Designing a minibinder for an SKP1 component POZ domain-containing protein

The target is an SKP1 component POZ domain-containing protein from a marine sediment metagenome.

Target sequence: MDVNIEEREDVIVATINGVVYELSREITGGQFMELRKKAIRPVITEDESQTGRLEIDSIEFDFWNLLFRLRSPEMTREELLALPRVAYHSLTLLAGKMDNDEAQGVADFLRDNSSIFQVSLSTLEPSLDSPLATSEAVSE

Starting binder sequence: SEELERELRRLYELAEEAVERSERLFDRARREGSVRTKRLANQAEGEYKVYMEQAERVLWRLANQ

This is the structural model for those sequences.
């Protein structure tokens, strides 16, 4: 298995067993909204204070995150699911890293500027109301 | 190395098994409204995440050799 990963400013280029994939570091605001819509599911809970709360389906999120970031080769949903298992999972991991890096950058910025904004970093744990909190697919 | 490749494939297989189990349990929990079944589904999803986190470290080791 040959793996080469090159990180660039706008993309990550992964060569996996001789096939070159380009993953975008950024997605559009419209893609982000669509990603959340694809991955949201109702919480099943006995706690009435949590009734009606939404959560992120991590598995759906990982799939759509990869699909929206994959720039080359262009693939349909069906073509992506037909990739060799090693390529599919490896690309999913790389797409997830890009999403996590974006979320970490926002958290670092808020922490570094917390005295100015009076923002509790604990408010970054709600997965659906924060701009980047969705990077944590399963939070309690 | 062949050892790292074998480990990566093993972790991906474990992650797939966890995903399939999680999906079946979530579908059941949603149909039945069962919090107990939901907990089992969440546990399987957590296992998926652990396997994929381990796989990520192996993937970067392969890419950096």
């Amino acid at each position: 298995m040959d793996v080469n990963i090159e990180e660039r400013e706008d993309v990550i280029v992964a060569t996996i067993n001789g096939v070159v994939y380009e993953l975008s570091r950024e997605i559009t605001g419209g893609q982000f909204m669509e990603l959340r819509k694809k991955a949201i599911r109702p919480v099943i809970t006995e706690d009435e204070s949590q009734t009606g709360r939404l959560e992120i389906d991590s598995i759906e999120f990982d799939f759509w995150n990869l699909l929206f970031r994959l720039r080359s080769p262009e693939m349909t949903r069906e073509e992506l699911l037909a990739l060799p298992r090693v390529a599919y999972h490896s690309l999913t991991l790389l797409a997830g890293k890009m999403d996590n890096d974006e979320a970490q950058g926002v958290a670092d910025f808020l922490r570094d500027n917390s005295s100015i904004f009076q923002v509790s970093l604990s408010t970054l744990e709600p997965s659906l109301d924060s701009p980047l909190a969705t990077s944590e697919a399963v939070s309690e | 190395s062949e050892e790292l490749e074998r480990e990566l494939r093993r972790l991906y297989e474990l992650a797939e098994e966890a995903v399939e189990r999680s999906e079946r349990l979530f579908d059941r929990a949603r149909r039945e409204g069962s919090v107990r079944t939901k907990r089992l589904a969440n546990q399987a999803e957590g296992e998926y995440k652990v396997y994929m986190e381990q796989a990520e470290r192996v993937l970067w080791r392969l890419a950096n050799q």

All structures and binding outcomes here are computed predictions, not laboratory measurements.

What does Met52Arg, in the binder's second helix, do? The variant ranks about level with the parent sequence, which is kept. Methionine lies against target His89, Thr92 and Leu93. Arginine retains only Leu93 of these but forms a salt bridge with target Asp62, while binder Glu56 loses touch with Leu93. The new charge pair may offset the lost packing.

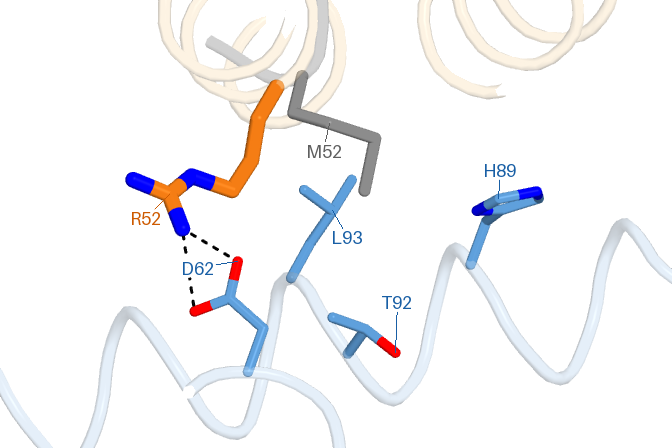
Met52Arg, with the old side chain in gray, the new one in orange, and target Asp62, His89, Thr92 and Leu93 in blue. In every panel, a dashed line is a polar contact in that particular model; some don't hold up in repeat predictions, and the text doesn't count them.

How does Tyr12Ala, in the first helix, fare? It is a far poorer predicted binder and is dropped. Tyrosine rests against target Val86, His89 and Leu93 and hydrogen-bonds to the side chain and backbone of Ser90. Alanine has neither ring nor hydroxyl, and the variant cannot be placed reliably on the target.

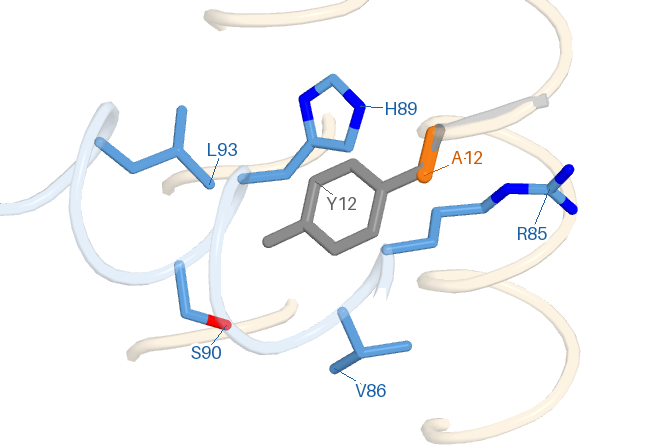
Tyr12Ala beside target Arg85, Val86, His89, Ser90 and Leu93.

What follows from Leu59Ala, near the end of the second helix? It ranks far lower, so leucine stays. Leucine fits among target Val3, Ile5, Ser90, Leu93 and Leu94, a largely hydrophobic patch that alanine is probably too small to fill. No dependable binding arrangement emerges for the variant.

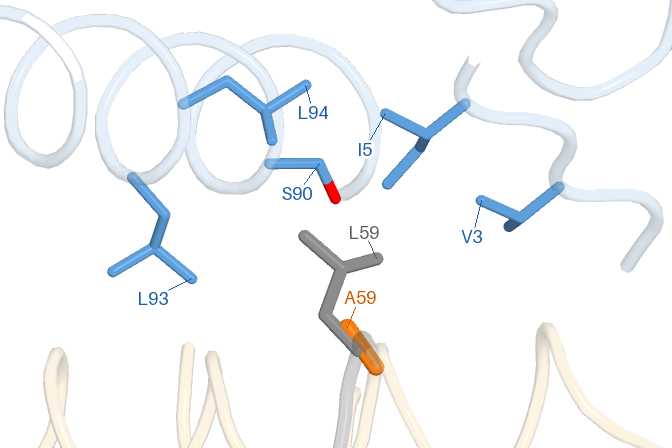
Leu59Ala, overlaid on the parent's pose, with target Val3, Ile5, Ser90, Leu93 and Leu94.

Where does Glu45Ile, in the second helix, rank? It roughly ties with the parent sequence and is not adopted. Glutamate forms a salt bridge with target Arg41 and hydrogen-bonds to Ser58, but sits near the negative Asp57. Isoleucine instead lies against target Asp57, Ser58 and Ile59. Added packing and relief from repulsion may balance the lost polar bonds, which include the bridge from binder Lys38 to target Glu55.

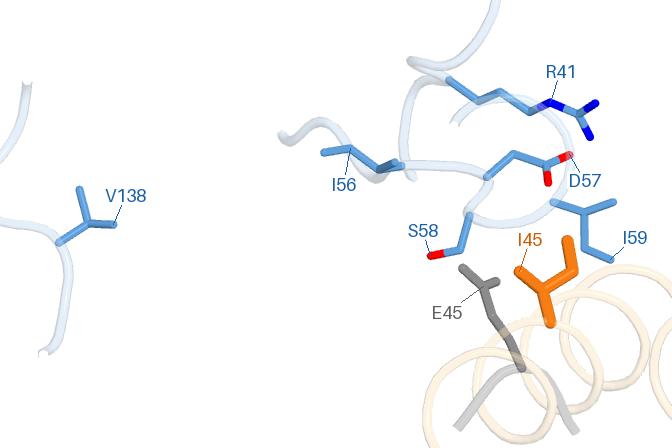
Glu45Ile among target Arg41, Asp57, Ser58 and Ile59.

What is the effect of Tyr12Met? The substitution is predicted to weaken binding greatly and is discarded. The binder's placement becomes uncertain. Methionine is hydrophobic but flexible, and it seems unable to replace a flat ring whose hydroxyl bonds to target Ser90.

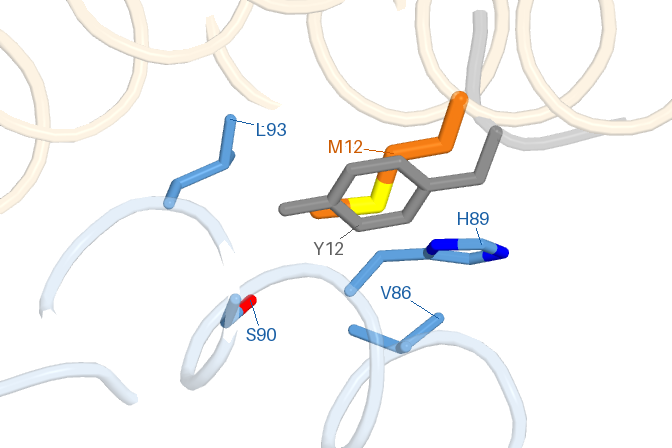
Tyr12Met with target Val86, His89, Ser90 and Leu93.

How does Glu16Val, in the first helix, compare? It ranks far below the parent sequence and is set aside. Glutamate makes a salt bridge with target Arg85 and a hydrogen bond with His89. The short, nonpolar valine hardly reaches either residue, which probably explains the drop.

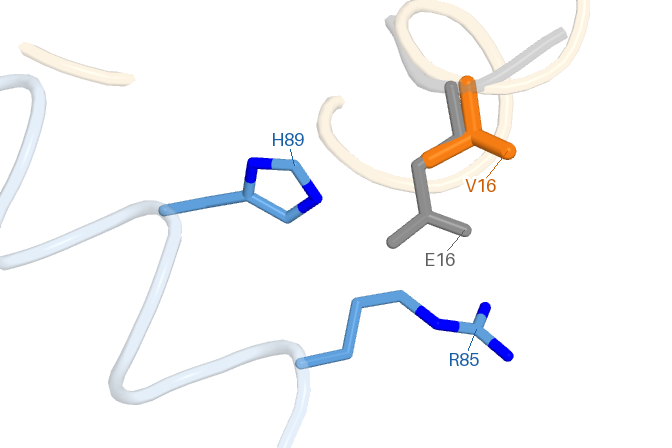
Glu16Val next to target Arg85 and His89.

What happens with Ala55Pro, in the second helix? The variant is a much poorer predicted binder, so alanine remains. Alanine only grazes target Leu93, yet with proline no reliable complex is predicted. Proline lacks the backbone hydrogen that helical bonding needs, so it may distort the helix that presents binder Met52 and Leu59.

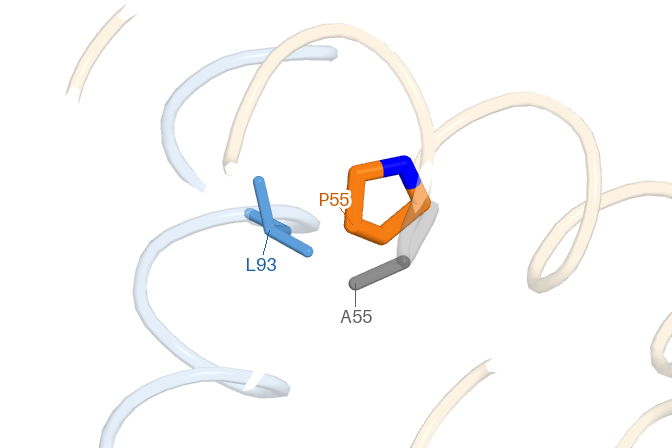
Ala55Pro near target Leu93.

What does Glu13Pro do in the first helix? It ranks far lower and is rejected. Both residues merely brush target Arg85, but binder Glu5 and Tyr12 lose their hydrogen bonds to the backbone of target Met1 and Ser90, respectively. Proline plausibly disturbs the helix and misaligns these side chains.

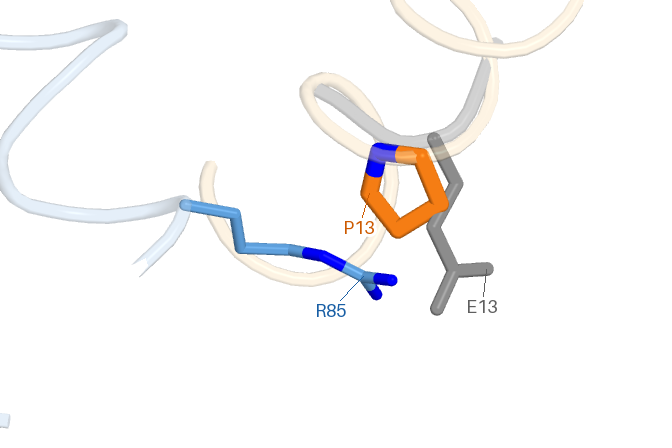
Glu13Pro near target Arg85.

How does Glu23Arg, further along the first helix, fare? It is a better predicted binder and becomes the parent sequence. Glutamate scarcely meets target Ile59, whereas arginine lies against it and forms a salt bridge with target Glu60. Binder Phe26 also gains contact with target Ile44. A long, positive side chain appears to suit this pairing of hydrophobic and acidic neighbors.

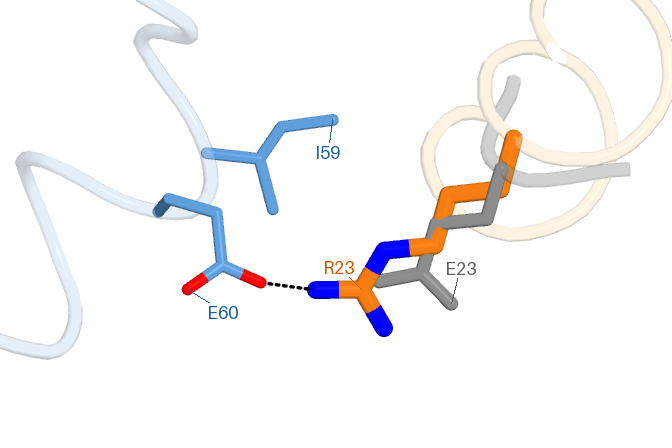
Glu23Arg with target Ile59 and Glu60.

What comes of Glu5Asp, near the binder's N-terminus? Predicted binding is essentially unchanged, and glutamate is kept. Both acids touch target Met1 and hydrogen-bond to its backbone, so the shorter side chain seems to do the same job. Binder Phe26 loses contact with target Ile44 at no evident cost.

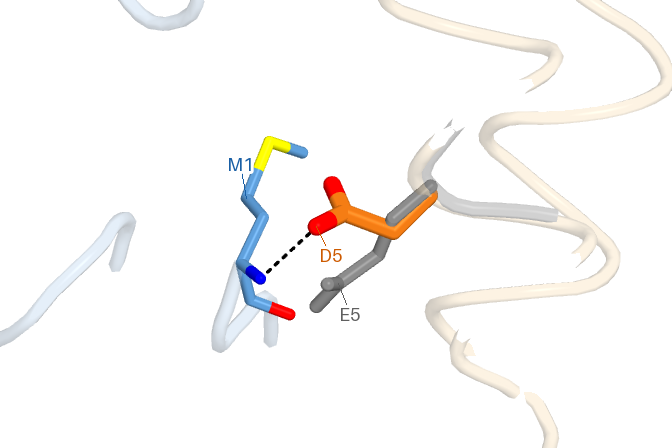
Glu5Asp beside target Met1.

Where does Tyr12Leu rank? It falls far below the parent sequence and is dropped. Leucine still meets target Val86 and His89, but loses Leu93 and the hydrogen bonds to Ser90. Together with the alanine and methionine variants, this suggests that hydrophobicity alone is not enough, although none separates the ring's contribution from the hydroxyl's.

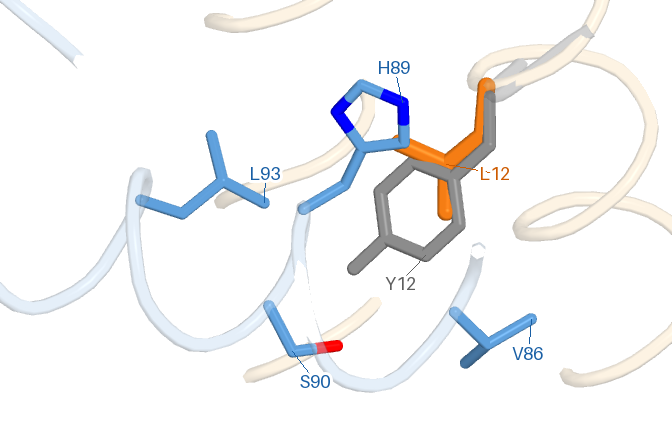
Tyr12Leu among target Val86, His89, Ser90 and Leu93.

What does the charge reversal Glu16Arg do? It is predicted to weaken binding sharply, so glutamate stays. The variant has no trustworthy placement from which to read contacts. Arginine would bring a positive charge toward target Arg85 and, like valine, could not supply the salt bridge that seems to matter here.

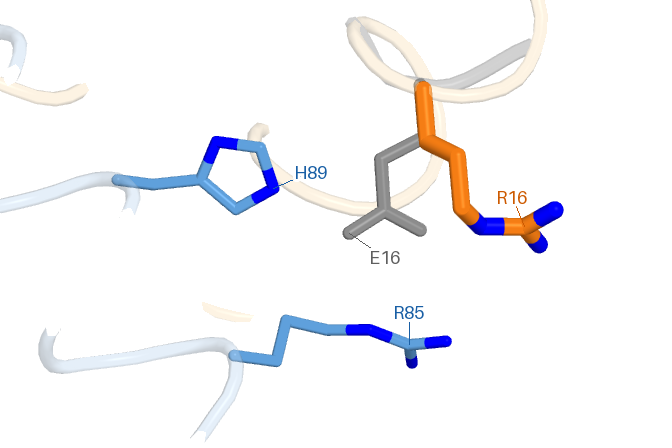
Glu16Arg, overlaid on the parent's pose, with target Arg85 and His89.

How does Trp60Phe, late in the second helix, compare? It ranks about the same and is not carried forward. Phenylalanine keeps tryptophan's contacts with target Ile5, Leu94 and Lys97, giving up only Glu7. The smaller aromatic ring apparently covers enough of this surface.

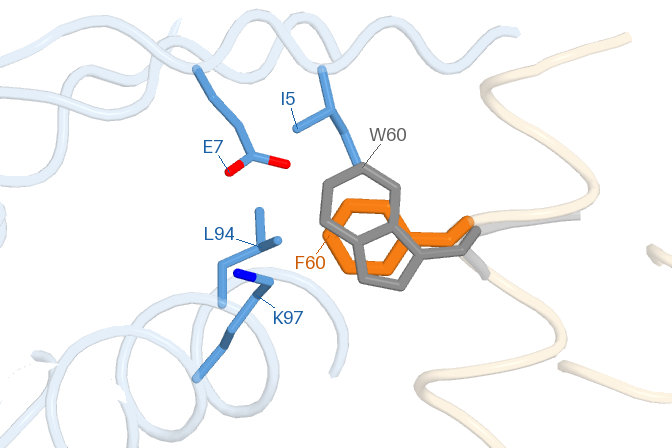
Trp60Phe with target Ile5, Glu7, Leu94 and Lys97.

What is the effect of Glu45His? The variant is a far poorer predicted binder and is discarded. Histidine still hydrogen-bonds to target Ser58 but loses the Arg41 salt bridge and the packing against Ser58 and Ile59. The binder shifts, and its Phe26, Tyr48 and Met52 lose contacts too. Since isoleucine is tolerated without the bridge, the trouble may be that histidine offers no packing in return.

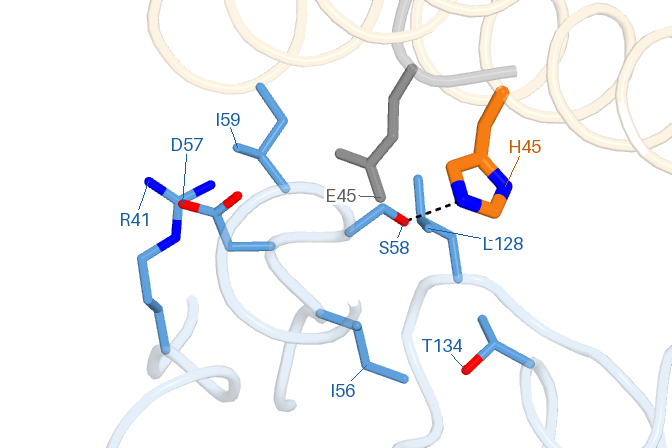
Glu45His among target Arg41, Asp57, Ser58 and Ile59.

What happens with Arg9Asn, in the first helix? The ranking hardly moves, and the parent sequence stands. Arginine makes only glancing contact with target Val86 in this parent, and asparagine just skims Arg85 and Val86. The position seems to contribute little either way.

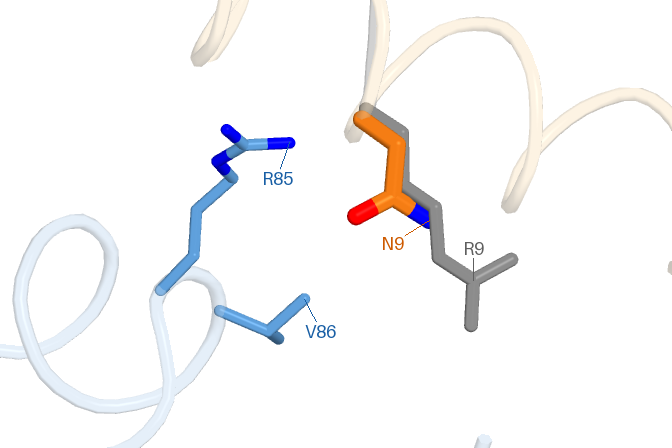
Arg9Asn near target Arg85 and Val86.

How does Lys38Tyr, early in the second helix, fare? It is predicted to strengthen binding and joins the parent sequence. Lysine touches target Ile44 and forms a salt bridge with Glu55, but lies close to the positive Arg41. Tyrosine rests on target Val43 and Ile44 and hydrogen-bonds to Glu55, while binder Asn42 gains a hydrogen bond to target Arg41. Broader packing and the removal of repulsion probably outweigh the lost bridge.

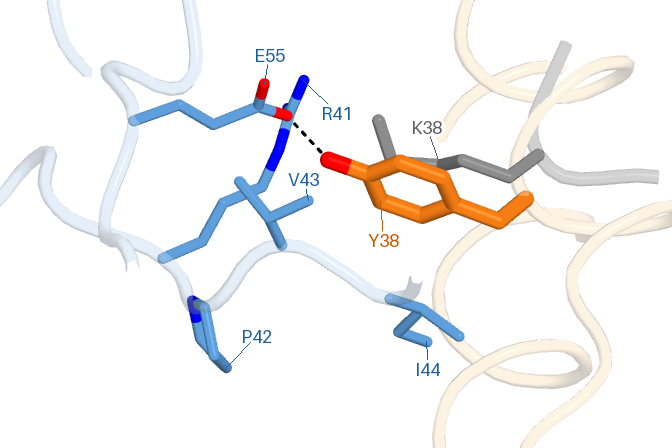
Lys38Tyr with target Arg41, Pro42, Val43, Ile44 and Glu55.

The best design overall carries Glu23Arg/Lys38Tyr. It ranks far higher than the starting binder, and its interface is predicted with confidence.

Final binder sequence: SEELERELRRLYELAEEAVERSRRLFDRARREGSVRTYRLANQAEGEYKVYMEQAERVLWRLANQ

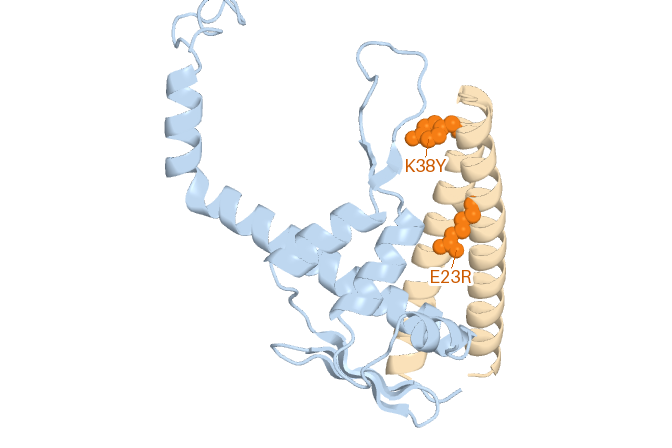
The final complex, with the target in pale blue, the binder in pale orange, and the Glu23Arg/Lys38Tyr side chains as orange spheres.

Against this target, the predictions favor a binder anchored by Tyr12, Glu16 and Leu59. Position 12 calls for a ring and hydroxyl beside target Val86, His89, Ser90 and Leu93. Position 16 calls for an acid facing target Arg85 and His89, and position 59 for hydrophobic bulk among target Val3, Ile5, Leu93 and Leu94. Predicted binding improves with a long, positive side chain at 23, reaching target Glu60, and an uncharged, hydrogen-bonding aromatic at 38, meeting target Val43, Ile44 and Glu55.

Binder positions 5, 9, 52 and 60 accept the substitutions tried without clear gain, and position 45 takes glutamate or isoleucine. The predictions disfavor histidine at 45, nonaromatic replacements at 12, loss of the acid at 16, alanine at 59, and proline within either helix, even at positions that hardly meet the target.